The target is a GIY-YIG domain-containing protein from Janibacter, and the sequence here may be just one domain of it.

Target: MLRVQEFWVYAIEFDADWIAAKGRGTVYVGYTARTPEQRLETHRAGGRTAAAIFKVGRRRRATNLQLRMDLAVSEPNHAGPWVIEKEAMKHERKLANRLKARGYFVEVGLGKPFGATAPKPKRQRADPASSEAPKRTPRSRGTEKGMQAES

Our binder is a nanobody of 126 residues.

Starting design: QVQLVESGGGLVQAGGSLRLSCAASGRGSSRLPMGWFRQAPGKEREIVGAISRNGDDTYYADSVRGRVTISRDYAQNTVYLQMNSLKPEDTAVYYCAAGYGWTKEYVERESYYFYWGQGTQVTVSS

Folding the sequences together gives this model.
């Protein structure tokens, strides 16, 4: 059976004591080719592939990350699954805009799709290729090479 | 943080009945689709059944169809798994999971459930 790459849009609520006007809460919206839980753990770890506000050593580092998929699956459902990366990116933006309209302070991931072309031709760091097939597990550090799109 | 806590597991004789509960708590824990999974020793975890956010749809695995019922209590934010006519092969750790969006095509996939309980043991003696 052919494997289809699936993308998920997710929301993470976090604490940021430097943000005074939090409204209903402070939320990060992103998308991932992995599971939202796996992406959350990447953000919690705070390494090279985490979003900047979650990286260890940052002066203004967000903490207390909690997955809020209830926000992403509410009607309309923005979470997915999406089988086209550009659709996931579109829903990431729609979810972020909806949460802003509902009174959340929202940070949005700026992940680039694999092979993205900013004002050309900068290169990319989109991460690991590779789908989740067992054969792809040997593919170790692809995350740094941007073989897998996520934000 | 969403937390799911299973209860109601235990030892029961074959042919007996047991009701498992999954209490959900924490910010964002309401209005999620819910599923029950089980894992017997040495086997992969498998779906038992699931219920949609509004309770309008349910799904049951063939191995348990006709013997289990899933229901919700929205006031207590709790999902129940009623199991009847239990067999020794029903022995497993049972997990409650709360998930992303209801689609019948994907309801069996663990990756569609973002929150998991710790599990409760059910042992069916012959």

The site on the target takes in Trp8 and Glu13 on strands, Pro36, Glu37, Met69, Asp70 and Val73 on helices, and loop residues including Arg3, Glu6 and Pro81. Numbering runs sequentially along each chain, with no antibody scheme. The structures are models, so every effect on binding is a prediction, not a measurement. Each variant is made from the running best, initially the starting design, and compared with it.

## Variant 1: R27Q and Y115E

In this model, R27Q with Y115E appears to leave the binder worse at binding the target. Before the change, Arg27 in CDR1 forms a salt bridge with target Glu13, while Tyr115 in CDR3 hydrogen-bonds to the backbone of target Leu67 and Met69. The variant has no reliable pose. Losing either the charge or the ring could be responsible.

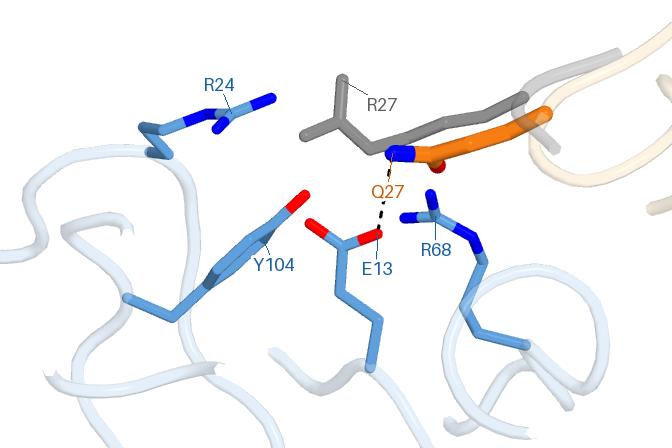
R27Q near target Glu13, Arg24 and Arg68, with the old side chain gray, the new one orange and target residues blue. In every panel, a dashed line is a polar contact in that particular model; the discussion ignores those that don't recur across predictions.

## Variant 2: F114I

When F114I is introduced into the running best, predicted binding is greatly weakened. Phe114 in CDR3 rests against target Trp8, Pro36 and Met69, and with isoleucine the model cannot place the binder confidently. Both side chains are hydrophobic, so the size and flatness of the ring probably matter.

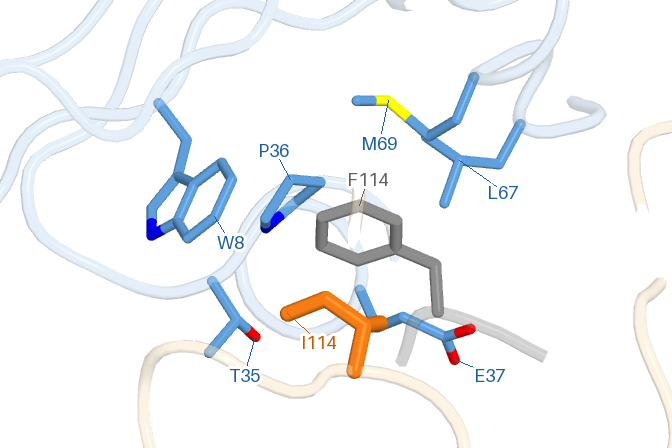
F114I beside target Trp8, Pro36 and Met69.

## Variant 3: R27W and G101I

If R27W and G101I are made, the binder is expected to bind worse. Tryptophan cannot keep Arg27's salt bridge to target Glu13, and isoleucine adds bulk in CDR3 where Gly101 only grazes target Val73. No dependable pose emerges, and we cannot separate the two effects.

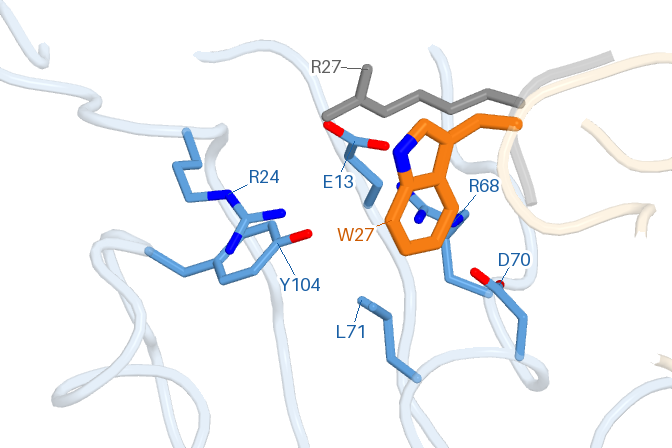
R27W near target Glu13, Arg24 and Arg68, with the variant laid onto the earlier design's pose.

## Variant 4: R27T and F114R

For R27T with F114R, predicted binding is much lower. Threonine gives up the charge that pairs with target Glu13, and arginine brings a charge to the nonpolar patch around target Trp8. The pose is again uncertain. The large loss resembles that of F114I, although either mutation could contribute.

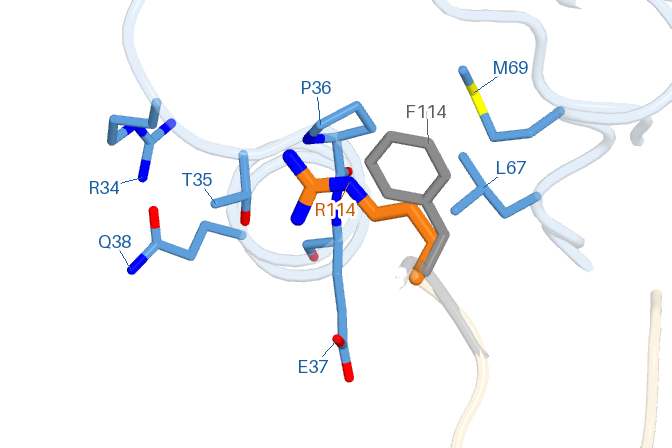
F114R near target Pro36, Glu37 and Met69, with the variant laid onto the earlier design's pose.

## Variant 5: Y115F

In this model, Y115F appears to make the nanobody a poorer binder. Phenylalanine keeps the ring that lies against target Leu67 but lacks the hydroxyl, the likely partner for the backbone of Leu67 and Met69. Without a trustworthy pose, we can only infer that this hydrogen bonding helps seat the binder.

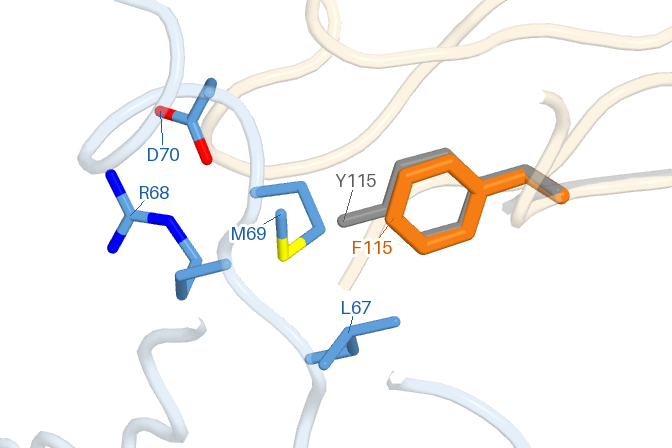
Y115F near target Leu67 and Met69, with the variant laid onto the earlier design's pose.

## Variant 6: T103R and S111R

When T103R and S111R are introduced into CDR3, predicted binding is improved. Thr103 has no consistent contact, and its replacement merely brushes target Pro81 and Trp82. Ser111 hardly reaches target Trp8 and Thr35, whereas Arg111 forms a salt bridge with Glu6, despite the like charge of nearby Arg3.

The pose also shifts. Binder Arg53 gains packing on target Val73, and Tyr100 on Pro36 and Met69, while Gln1 and Arg27 lose some contacts. The new salt bridge is a plausible cause, but neither mutation is tested alone. We carry both forward in the new running best.

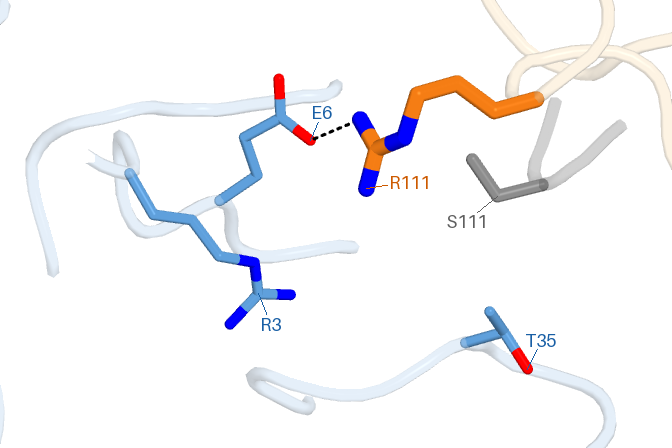
S111R beside target Arg3, Glu6 and Thr35.

## Variant 7: Y100W

If Y100W is made, the binder is predicted to bind less well. Tyr100 in CDR3 sits against target Trp8, Pro36 and Met69, and also makes a backbone hydrogen bond with Asn77. Tryptophan keeps the packing but loses that bond, perhaps because the larger ring displaces the loop.

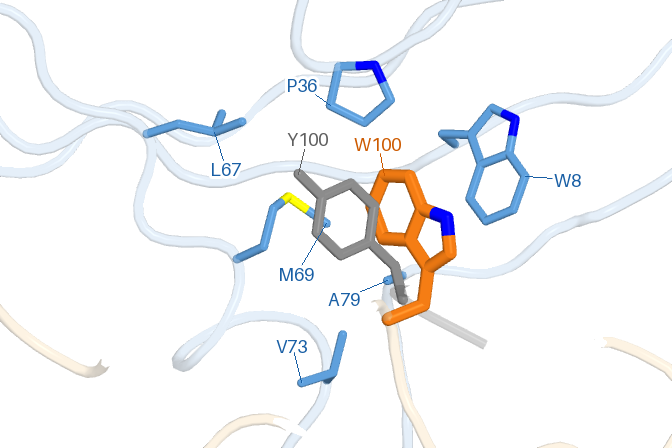
Y100W among target Trp8, Pro36 and Met69.

## Variant 8: F114N

For F114N, computed binding is far lower. In the shifted pose, Phe114 lies against target Trp8 and Thr35. Asparagine gives up that packing and hydrogen-bonds to target Glu37 instead. A small polar group is apparently a poor trade for an aromatic face.

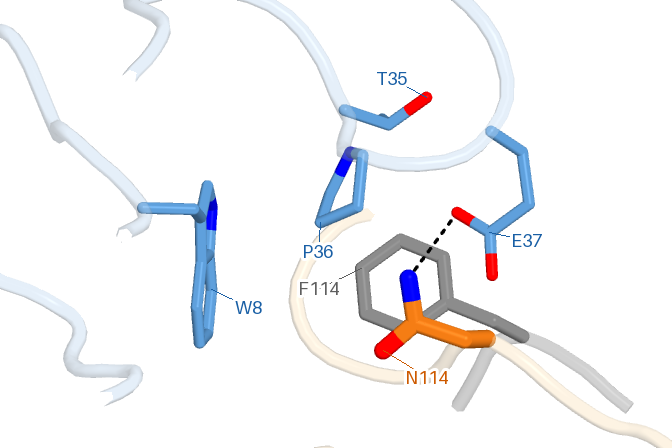
F114N beside target Trp8, Thr35 and Glu37.

## Variant 9: R53Y

In this model, R53Y appears to leave the binder no better or worse at binding. Arg53 in CDR2 leans on target Val73 and Ser74, and tyrosine leans on Ser74 and Glu75. One packing arrangement replaces another, suggesting that the charge is dispensable. The running best keeps its arginine.

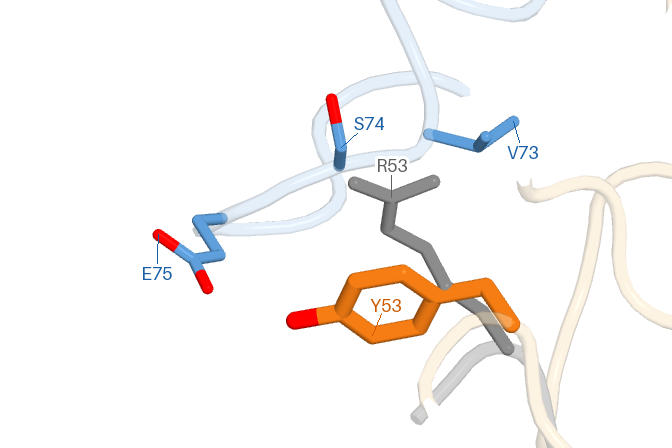
R53Y next to target Val73, Ser74 and Glu75.

## Variant 10: N54H and Y100W

When N54H and Y100W are introduced together, predicted binding is sharply weakened. Asn54 in CDR2 just reaches target Glu75, while histidine makes no lasting contact. Trp100 packs against target Trp8, Met69 and Val73, but loses Pro36 and the bond to Asn77. The drop exceeds that of Y100W alone, so histidine may add a cost, though its contacts hardly explain why.

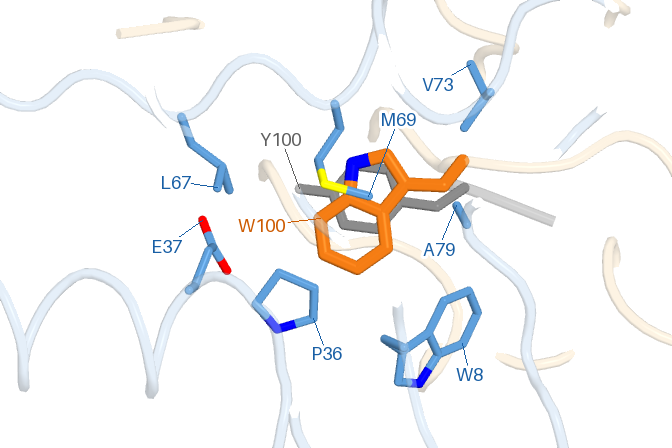
Y100W among target Trp8, Pro36, Met69 and Val73.

## Variant 11: G101V and F114N

If G101V and F114N are made, the binder is expected to bind far worse. Gly101 lightly touches target Asn77 and Gly80, while Phe114 supplies the packing on Trp8 and Thr35. The model finds no convincing pose. Since F114N is already very costly alone, we learn little about the valine.

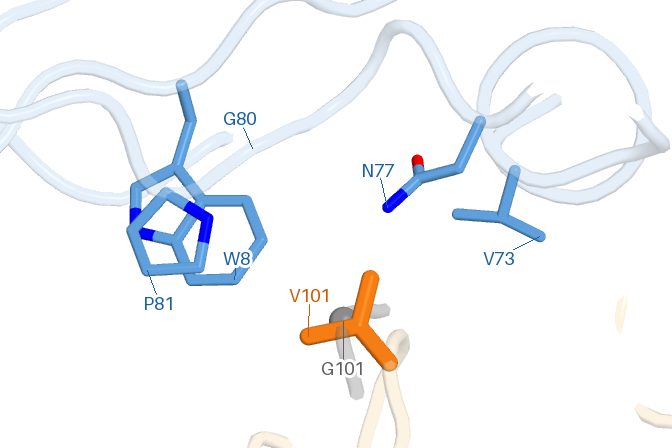
G101V near target Asn77, Gly80 and Pro81.

## Variant 12: G28L and R111Q

For G28L with R111Q, predicted binding is lower. In CDR1, leucine packs against target Met69 and Asp70, where glycine makes only glancing contact. Glutamine reduces Arg111's salt bridge with target Glu6 to a hydrogen bond. The pose moves too: binder Arg27 loses its salt bridge with Glu13, while Arg53 gains one with Glu75. The lost charge pairs may outweigh the gains, but neither mutation can be singled out.

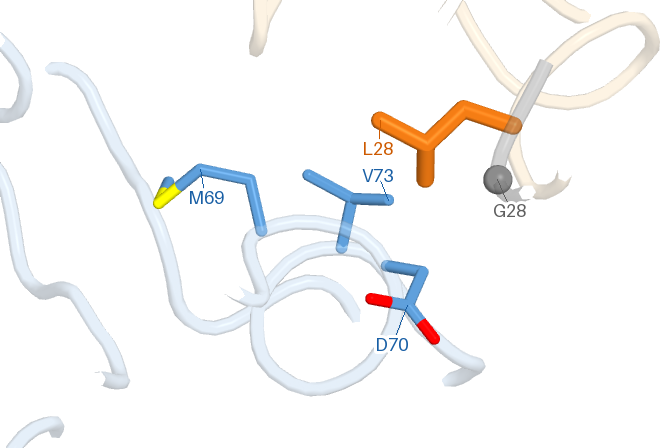
G28L near target Met69, Asp70 and Val73, with the old binder laid onto the new pose.

## Variant 13: G101V

In this model, G101V appears to leave the binder far better at binding the target. Glycine only skims target Asn77 and Gly80, whereas valine packs against Pro81. It probably fills a gap beside the nonpolar proline ring, and may also stiffen CDR3.

In variant 11, then, F114N evidently masks this benefit. The isoleucine of variant 3 comes with R27W and an earlier design, so its own effect remains unknown. Val101 joins the running best.

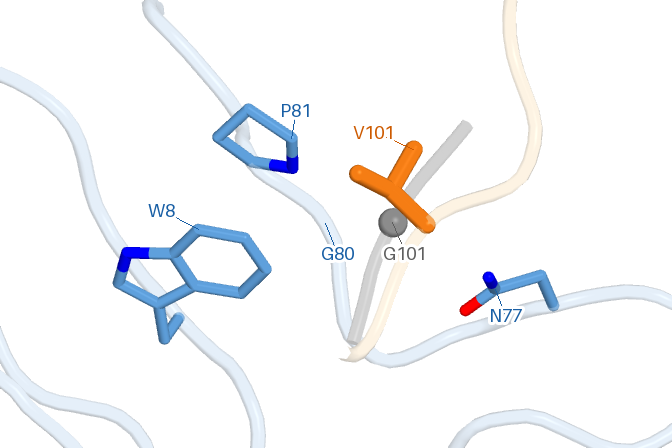
G101V beside target Trp8, Asn77, Gly80 and Pro81.

## Variant 14: R111D and Y115N

When R111D and Y115N are introduced, predicted binding is much weaker. Asp111 switches the salt bridge from target Glu6 to Arg3, and binder Arg109 pairs with Glu6 instead. Tyr115 by now hydrogen-bonds to target Glu37, which the shorter asparagine scarcely reaches. Binder Tyr100 also loses its bond to Asn77. The new charge pairs apparently cannot compensate, though we cannot divide the cost between the mutations.

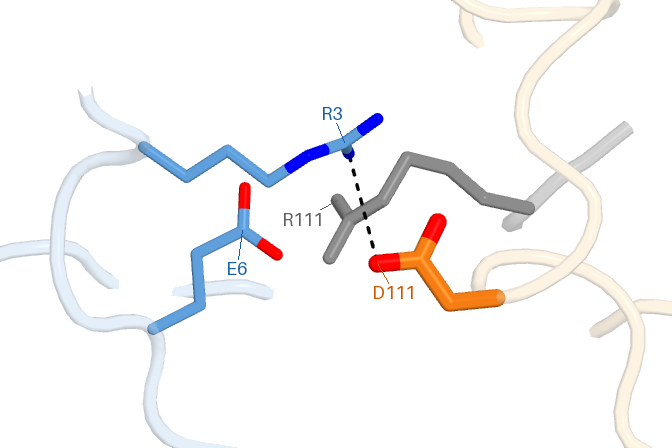
R111D beside target Arg3 and Glu6.

## Variant 15: S30T

If S30T is made, the binder is predicted to bind about equally well. In this CDR1 position, serine and threonine both just graze target Asp70, so the extra methyl group seems to have little to do. We keep serine.

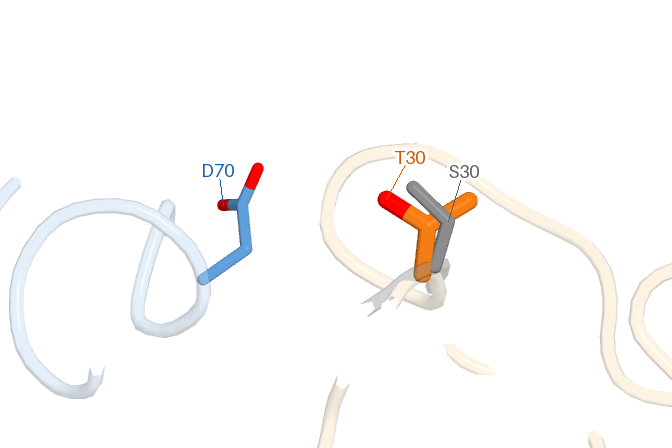
S30T near target Asp70.

## Variant 16: R27E

For R27E, computed binding is lower. Arg27 pairs with target Glu13 and packs on Gln66 and Arg68, despite sharing the latter's charge. Glutamate reverses this, forming a salt bridge with Arg68 while facing a like charge at Glu13, and it loses Gln66. The longer, positive side chain seems the better fit, so arginine stays.

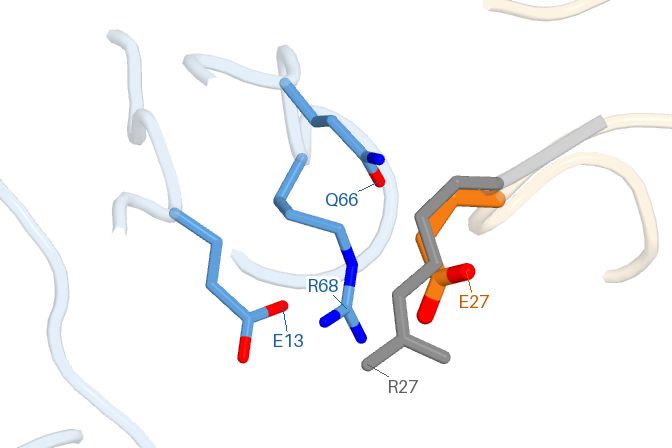
R27E near target Glu13, Gln66 and Arg68, with the old binder laid onto the new pose.

## What this target wants

The overall best is variant 13, carrying G101V, T103R and S111R. It is predicted to bind far better than the starting design, with a confidently modeled interface.

Final design: QVQLVESGGGLVQAGGSLRLSCAASGRGSSRLPMGWFRQAPGKEREIVGAISRNGDDTYYADSVRGRVTISRDYAQNTVYLQMNSLKPEDTAVYYCAAGYVWRKEYVERERYYFYWGQGTQVTVSS

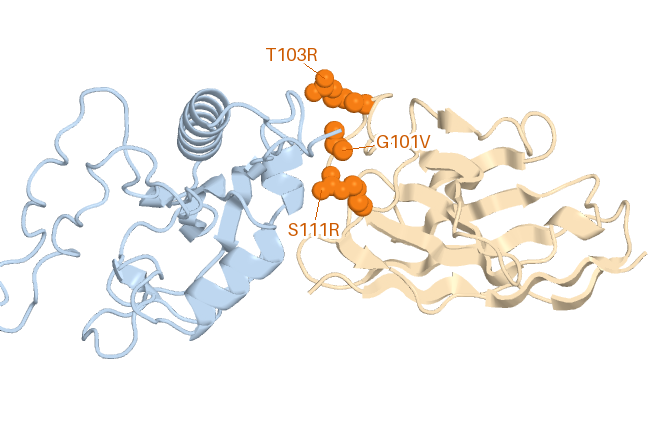
The whole final complex, with the target pale blue, the binder pale orange and side chains that differ from the start as orange spheres.

The predictions favor an interface carried mainly by CDR3. At its center are Phe114, against target Trp8, and Tyr100, which spans Trp8, Pro36, Met69 and Val73. A compact hydrophobic valine at 101 meets target Pro81, as do binder Tyr106 and Tyr112, which remain untested. Tyr115 offers a hydrogen bond to target Glu37.

Around this core, the models favor arginine at 27 for target Glu13 and, less certainly, at 111 for Glu6. Arg103's own contribution is unresolved, while positions 30 and 53 tolerate the substitutions tried.

The predictions argue against giving up the ring at 114, enlarging Tyr100 to tryptophan, removing the hydroxyl at 115 or reversing the charge at 27. At this site, a new hydrogen bond or salt bridge should be weighed against the contacts it displaces.